# Substitutions in a nanobody against a Bacillota phosphoesterase

Target, a phosphoesterase from unclassified Bacillota: MKVNDMKLLILSDTHRSLGFAYDAIEKEHPDAVVHLGDHLTDAEDLSFACQEPDFYYVPGNCDYAPAVPQSLTLELDGVRIFVTHGHLYGVKRDLTALAGAAKDAGARLALFGHTHIQHLEERGGITLLNPGTAGRFGHSGYAVVEIKDGAFSCRLETDTE

Starting nanobody, numbered sequentially like the target: QVQLVESGGGLVQAGGSLRLSCAVSGRTFGIRYLGWFRQAPGKEREFVATIRATKRVKLYADSVKGRFTISRDTAKNMVFLQMNSLKIEDTALYYCAVSRFPNGRGYYSAEGYSYWGQGTQVTVSS

In silico complex, binder last:
């Protein structure tokens, strides 16, 4: 049986401001939302308001959630995705540790946040993707990942007033 | 009324491999997650891996990333955990568990899983 094509909406660093995130969900109609933390309770609130997508999430550096996995590996249609907020991997300094962790997970895609800065880069066969902040600030953004036939594509979207 | 029976546990040397199986029977409609948890002596039950049933998304805890693979044979109502590169810290009682709608949306929390097997022991020696 063929695994269904999937559209993932990637959000991070909402910091208790959910309007942009709600709008992104309505615009993109994703199959799942992946929230990278700061704040994990924002992901929970969105999940109660938006019934159709699945929600997957990890805590950020501002989250107190000792029972929630700090990082998570997703696998869909043979595509492995390493999911983390990034603070434990020093992503404000450089991405070397993050790329190493993704390689250890066998991932082709690593999602991170924390910096509030959108980023899309290929390094050593691994795509490193930061959606930026989805909070209420002048350069709010998100990312979309589409998975089809064992392949994936990424795009970044920005609020353009 | 879902019944879960694990098998495949045993004693294995560090660096070795083991494959756990879970037979799922009973009323299986409305299943959301089918997954594996483990409990080491003196520790809380922890999330290992799970499958989002109809969407076939697999989720893995950081502690097992790259080493464990969860899979499902829907026709035989079986869930498997292939464990490679085993470490001493992987020693635990491994449980198969099922979450059913309308449970909470958490994939990681034991409280979100309604049905549990009796567990199968995995012991990793040096």
């Amino acid at each position: 049986m063929k695994v269904n094509d999937m559209k993932l909406l990637i959000l991070s660093d909402t910091h208790r401001s959910l309007g942009f995130a709600y709008d992104a969900i309505e615009k993109e109609h994703p199959d799942a939302v992946v929230h990278l933390g700061d704040h994990l309770t924002d992901a929970e609130d969105l999940s109660f308001a938006c019934q159709e997508p699945d929600f997957y999430y990890v805590p950020g550096n501002c989250d107190y959630a000792p029972a929630v996995p700090q990082s998570l590996t997703l696998e869909l249609d043979g595509v492995r995705i390493f999911v983390t907020h990034g603070h434990l991997y020093g992503v404000k300094r450089d991405l070397t540790a993050l790329a190493g962790a993704a390689k250890d997970a066998g991932a082709r895609l690593a999602l991170f946040g924390h910096t509030h800065i959108q980023h899309l880069e290929e390094r050593g066969g691994i795509t490193l993707l930061n959606p930026g902040t989805a909070g209420r600030f002048g350069h709010s953004g998100y990312a979309v990942v589409e998975i089809k036939d064992g392949a994936f594509s990424c795009r970044l979207e920005t609020d353009t007033e | 009324q879902v019944q879960l029976v694990e098998s495949g546990g045993g004693l294995v040397q560090a660096g070795g491999s083991l494959r756990l199986s879970c037979a799922v029977s009973g009323r299986t409609f409305g299943i959301r997650y089918l997954g594996w948890f483990r409990q080491a002596p003196g520790k809380e039950r922890e999330f290992v891996a799970t499958i989002r049933a109809t969407k076939r998304v697999k989720l893995y805890a950081d502690s097992v990333k790259g080493r464990f693979t969860i899979s499902r044979d829907t026709a035989k109502n079986m869930v498997f955990l292939q464990m490679n590169s085993l470490k001493i810290e992987d020693t635990a009682l491994y449980y198969c568990a099922v979450s059913r709608f309308p449970n909470g949306r958490g994939y990681y929390s034991a409280e979100g899983y309604s049905y549990w097997g009796q567990g199968t022991q995995v012991t990793v020696s040096s």

All structures and binding outcomes here are computed, not measured.

## Mutant 1

Which way does predicted affinity move when the starting nanobody receives Lys55 to Arg, Val57 to Ile and Gly106 to Ser?

Result: Upward, so this becomes the parent sequence, the best design so far. In CDR2, Arg55 keeps the salt bridge to target Asp54 and the hydrogen bond to Asp31's backbone, while also reaching Met6 and Glu52's backbone. Its broader hydrogen-bonding group may help, though no substitution is isolated. Ile57 and CDR3's Ser106 add no partners.

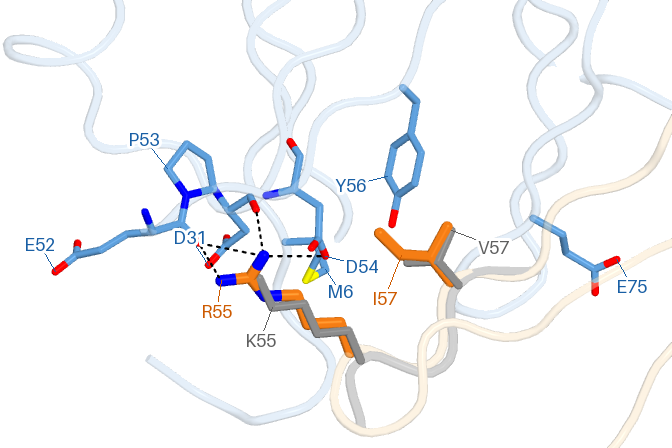
Lys55 to Arg and Val57 to Ile near target Met6, Asp54 and Tyr56, with old side chains gray, new ones orange and target residues blue. Here and below, any dashes link polar atoms that lie close in one sampled model; some don't hold up in repeat predictions, and the text doesn't count them.

## Mutant 2

With Ile57 to Thr, Arg105 to Tyr and Tyr107 to Trp, is the modelled complex more or less stable?

Result: Much less stable, with no reliable binding arrangement. In the parent sequence, Ile57 lies against target Met6 and Tyr56, Arg105 hydrogen-bonds to Ser47's backbone, and Tyr107 touches Tyr56 and Leu72. Polar threonine or bulky tryptophan may suit those surfaces poorly.

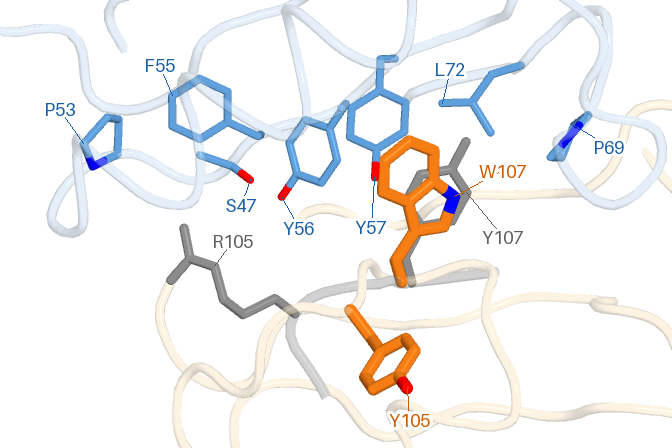
Tyr107 to Trp and Arg105 to Tyr near target Ser47, Tyr56 and Leu72.

## Mutant 3

How does Lys58 to Trp, Leu59 to Glu and Arg105 to His compare with the parent sequence on predicted binding?

Result: Far behind, and its placement is uncertain. Lys58 pairs backbone to backbone with target Glu75, and Leu59 nestles among target Tyr56, Leu72 and Leu74. A charge on that hydrophobic strand surface is a plausible cause, though not isolated.

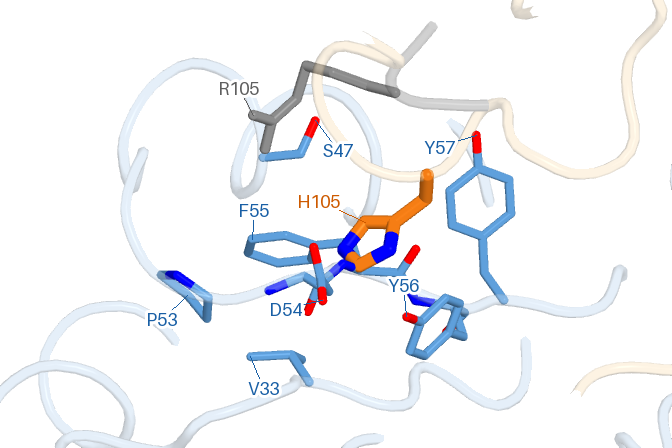
Arg105 to His, overlaid on the earlier pose, near target Ser47 and Tyr57.

## Mutant 4

Is Leu59 to Lys predicted to bind worse than the parent sequence?

Result: Yes, far worse, with no dependable pose. This substitution stands alone, suggesting that the patch of target Tyr56, Leu72 and Leu74 needs leucine's nonpolar fit.

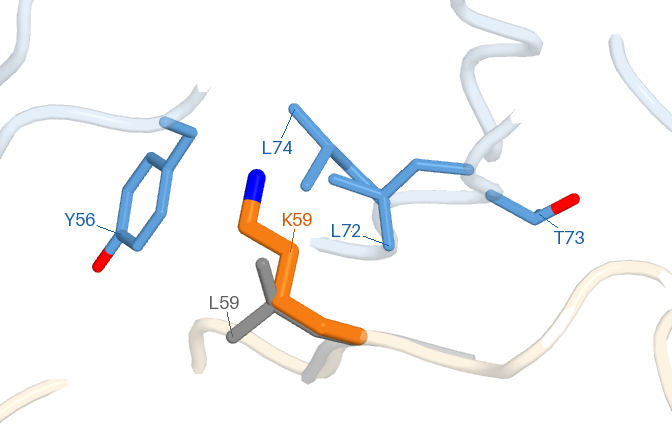
Leu59 to Lys, overlaid on the earlier pose, near target Tyr56, Leu72 and Leu74.

## Mutant 5

Which way does predicted affinity move with Tyr33 to Phe in CDR1?

Result: Downward. The ring still meets target Tyr56, but the hydrogen bond to it disappears. Only a hydroxyl is removed, so that bond probably matters.

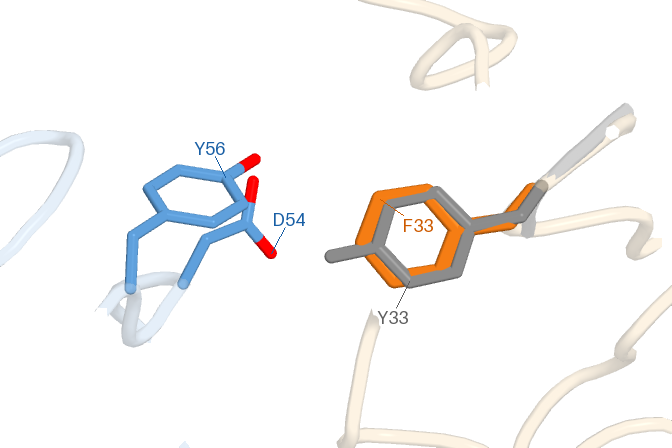
Tyr33 to Phe near target Asp54 and Tyr56.

## Mutant 6

With Arg56 to Gly, Phe101 to His and Asn103 to Ile, is the modelled complex more or less stable?

Result: More stable, and all three carry forward. Ile103 finds a hydrophobic partner in target Phe48, while binder positions 56 and 101 make little contact before or after. Tyr33 gains a hydrogen bond to target Asp54, and Arg55 trades its Met6 contact and backbone bonds for a salt bridge to target Asp31. The credit cannot be divided.

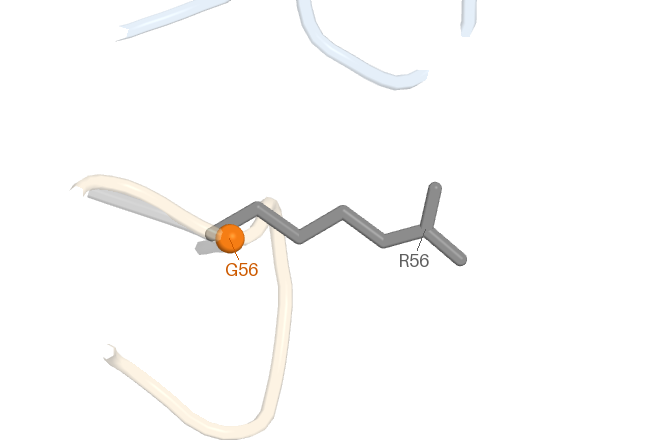
Arg56 to Gly, with no target residue close enough to draw.

## Mutant 7

How does Tyr33 to Met, Tyr107 to Gly and Tyr108 to Gln compare with the parent sequence on predicted binding?

Result: Far behind, with no convincing placement. Tyr33 and Tyr107 engage target Asp54 and Tyr56, while Tyr108 covers target Tyr57, Pro69 and Leu72. Removing three rings probably sacrifices both packing and hydrogen bonds.

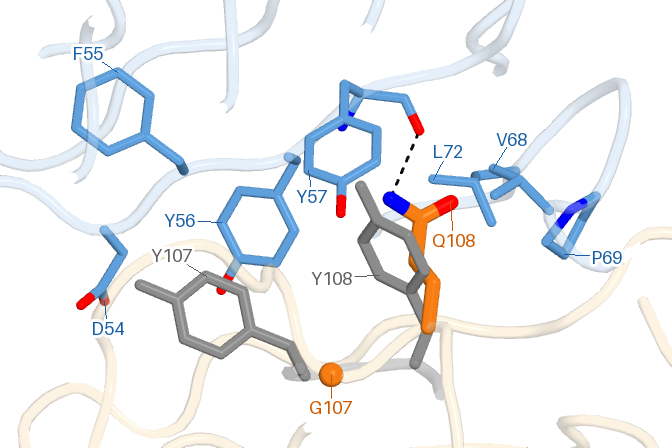
Tyr108 to Gln and Tyr107 to Gly near target Asp54, Tyr56, Tyr57 and Pro69.

## Mutant 8

Is Tyr33 to Phe, Gly104 to Glu and Tyr107 to Asn predicted to bind worse than the parent sequence?

Result: Yes, far worse. Phe33 and Asn107 still touch the target but lose the tyrosines' hydrogen bonds to its Asp54 and, for position 33, Tyr56. Glu104 only grazes target Phe48, which Ile103 leaves. The lost bonds likely contribute.

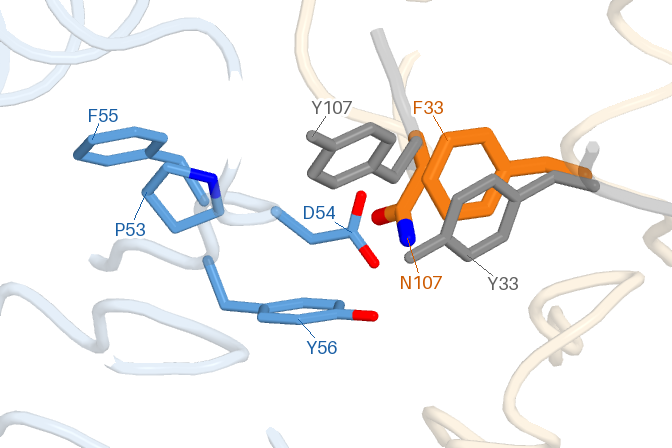
Tyr107 to Asn and Tyr33 to Phe near target Asp54 and Tyr56.

## Mutant 9

Which way does predicted affinity move with Tyr113 to Gln in CDR3?

Result: Upward, giving a new parent sequence. Neither side chain holds a lasting target contact, so the effect is presumably indirect. His101 now hydrogen-bonds to target Gln51's backbone and Arg55 regains target Met6, while Tyr108 no longer rests on target Tyr57.

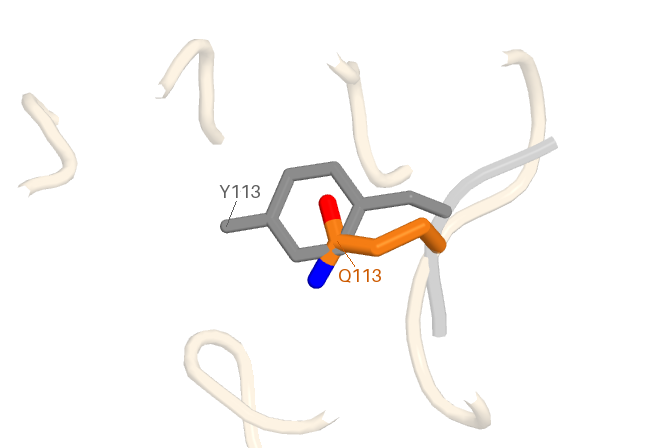
Tyr113 to Gln, with no target residue close enough to draw.

## Mutant 10

With Leu59 to Arg, Ser106 to Tyr and Tyr107 to Glu, is the modelled complex more or less stable?

Result: Much less stable, and the pose is unresolved. Arginine puts a charge where Leu59 meets target Tyr56 and Leu74. Glutamate may be repelled by target Asp54, Tyr107's hydrogen-bond partner, and a large ring replaces Ser106 beside target Tyr57.

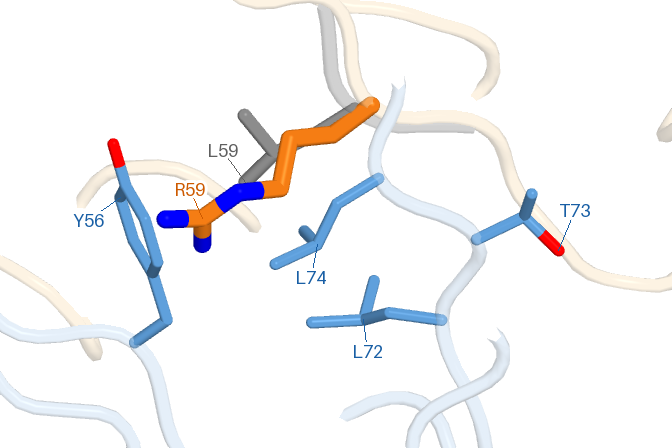
Leu59 to Arg, overlaid on the earlier pose, near target Tyr56, Leu72 and Leu74.

## Mutant 11

How does Ile57 to Met, Ile103 to Asp and Gly104 to Ser compare with the parent sequence on predicted binding?

Result: Ahead, and all three carry forward. Flexible Met57 keeps target Met6, Tyr56 and Leu76 and adds Leu74 and Glu75. Ser104 hydrogen-bonds to target Ser47 and Tyr57, where glycine bonded only to Ser47. Binder Arg55 gains a salt bridge to target Asp54. Together these may outweigh Asp103's loss of target Phe48 and Gln51.

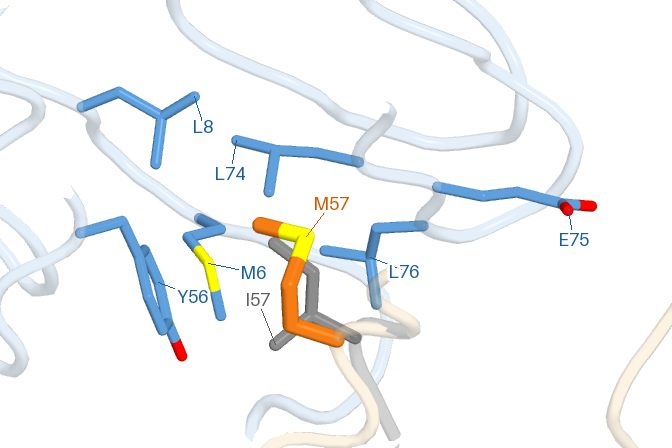
Ile57 to Met near target Met6, Tyr56, Leu74 and Leu76.

## Mutant 12

Is Tyr33 to Arg, Arg55 to Pro and Tyr107 to Phe predicted to bind worse than the parent sequence?

Result: Yes, far worse. Arg33 forms a salt bridge with target Asp54 but abandons Tyr56. Pro55 cannot supply arginine's salt bridge or hydrogen bonds, and Phe107 loses the bond to target Tyr57's backbone. One new charge pair apparently cannot compensate.

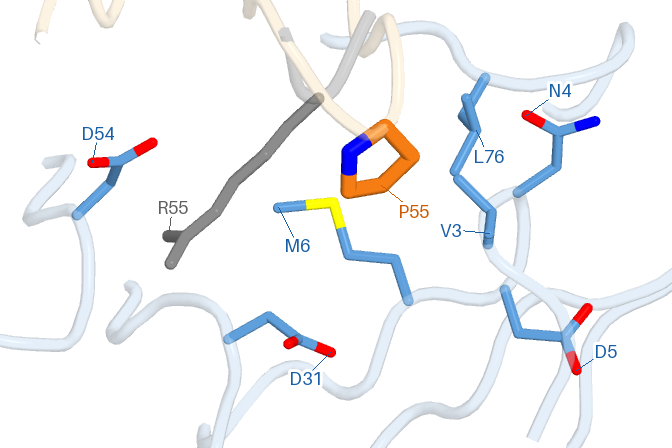
Arg55 to Pro near target Asn4, Met6, Asp31 and Asp54.

## Mutant 13

Which way does predicted affinity move with Tyr33 to Val, Tyr107 to Asp and Tyr108 to His?

Result: Downward, and the nanobody shifts. Val33 and Asp107 lose steady contact, and His108 keeps only target Pro69. Binder Arg32 finds new bonds to the target backbone, which may soften the loss.

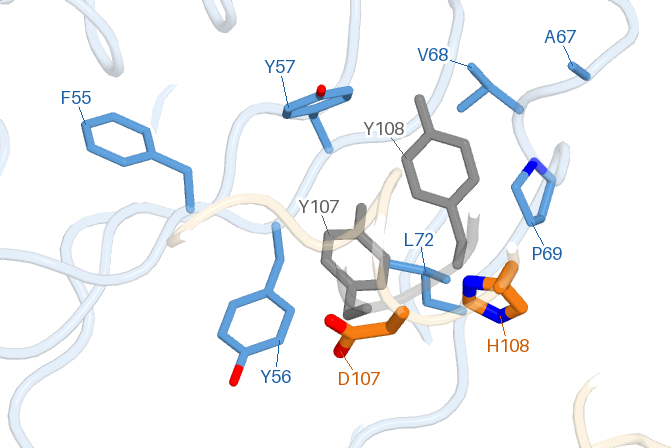
Tyr108 to His and Tyr107 to Asp near target Tyr56, Tyr57 and Pro69.

## Mutant 14

With Arg52 to Ser, Met57 to Ile and Ser104 to Gly, is the modelled complex more or less stable?

Result: Much less stable. Ser52 offers target Asp54 a hydrogen bond in place of a salt bridge, and Arg55's bridge goes too. Ile57 gives up target Leu74 and Glu75, and Gly104 lacks serine's bonds. Both reversions appear in earlier parent sequences, casting suspicion on Ser52 without isolating it.

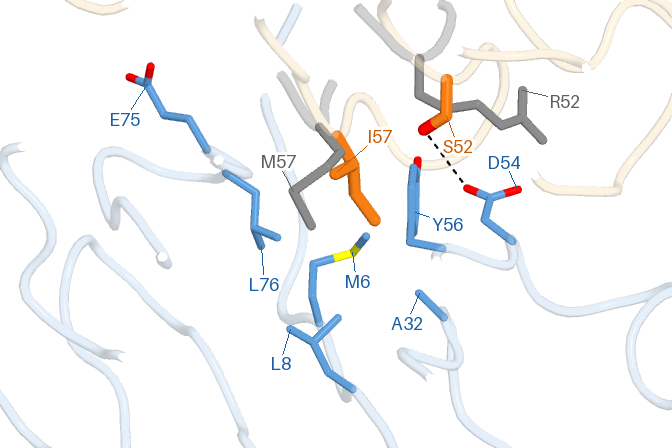
Met57 to Ile and Arg52 to Ser near target Met6, Asp54, Tyr56 and Leu76.

## Mutant 15

How does Lys58 to Arg, Leu59 to Tyr and Tyr108 to Asn compare with the parent sequence on predicted binding?

Result: Far behind, with no trustworthy pose. Arg58 preserves the charge beside target Glu75, but tyrosine may be too bulky for Leu59's site. Asparagine probably cannot cover target Tyr57, Val68 and Pro69 as Tyr108 does.

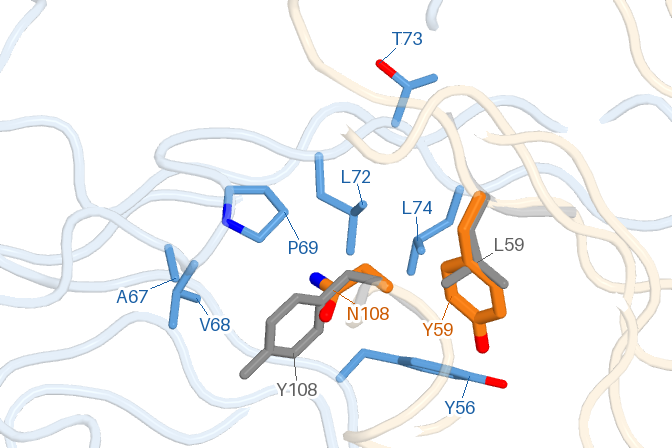
Leu59 to Tyr and Tyr108 to Asn, overlaid on the earlier pose, near target Tyr56, Pro69 and Leu72.

## What the predictions favor

Mutant 11 is the best design, with a confidently modelled interface and far better predicted binding than the start: QVQLVESGGGLVQAGGSLRLSCAVSGRTFGIRYLGWFRQAPGKEREFVATIRATRGMKLYADSVKGRFTISRDTAKNMVFLQMNSLKIEDTALYYCAVSRHPDSRSYYSAEGQSYWGQGTQVTVSS

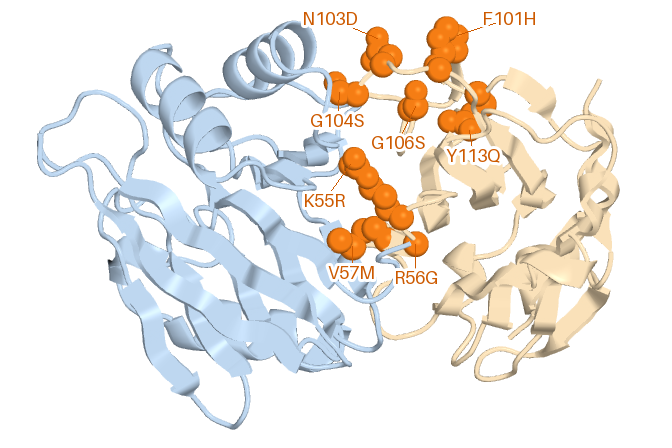
The final complex, with the target pale blue, the binder pale orange and side chains that differ from the start as orange spheres.

The predictions favor nonpolar side chains over the target's Met6, Tyr56, Leu72, Leu74 and Leu76: leucine at binder position 59 and, less certainly, methionine at 57. Between and beside them, binder Lys58 and Tyr60 pair with the backbone of target Glu75 and Thr73. Target Asp54 appears to want positive partners, supplied by Arg32, Arg52 and Arg55.

Around target Tyr56, Tyr57 and Pro69, the predictions favor tyrosines at binder positions 33, 107 and 108, with a small hydrogen-bonding serine at 104. Tyr33's hydroxyl has direct support, whereas the others change only alongside further substitutions. Avoid charge or extra bulk at 59, replacing those tyrosines, and stripping positive charge from around target Asp54.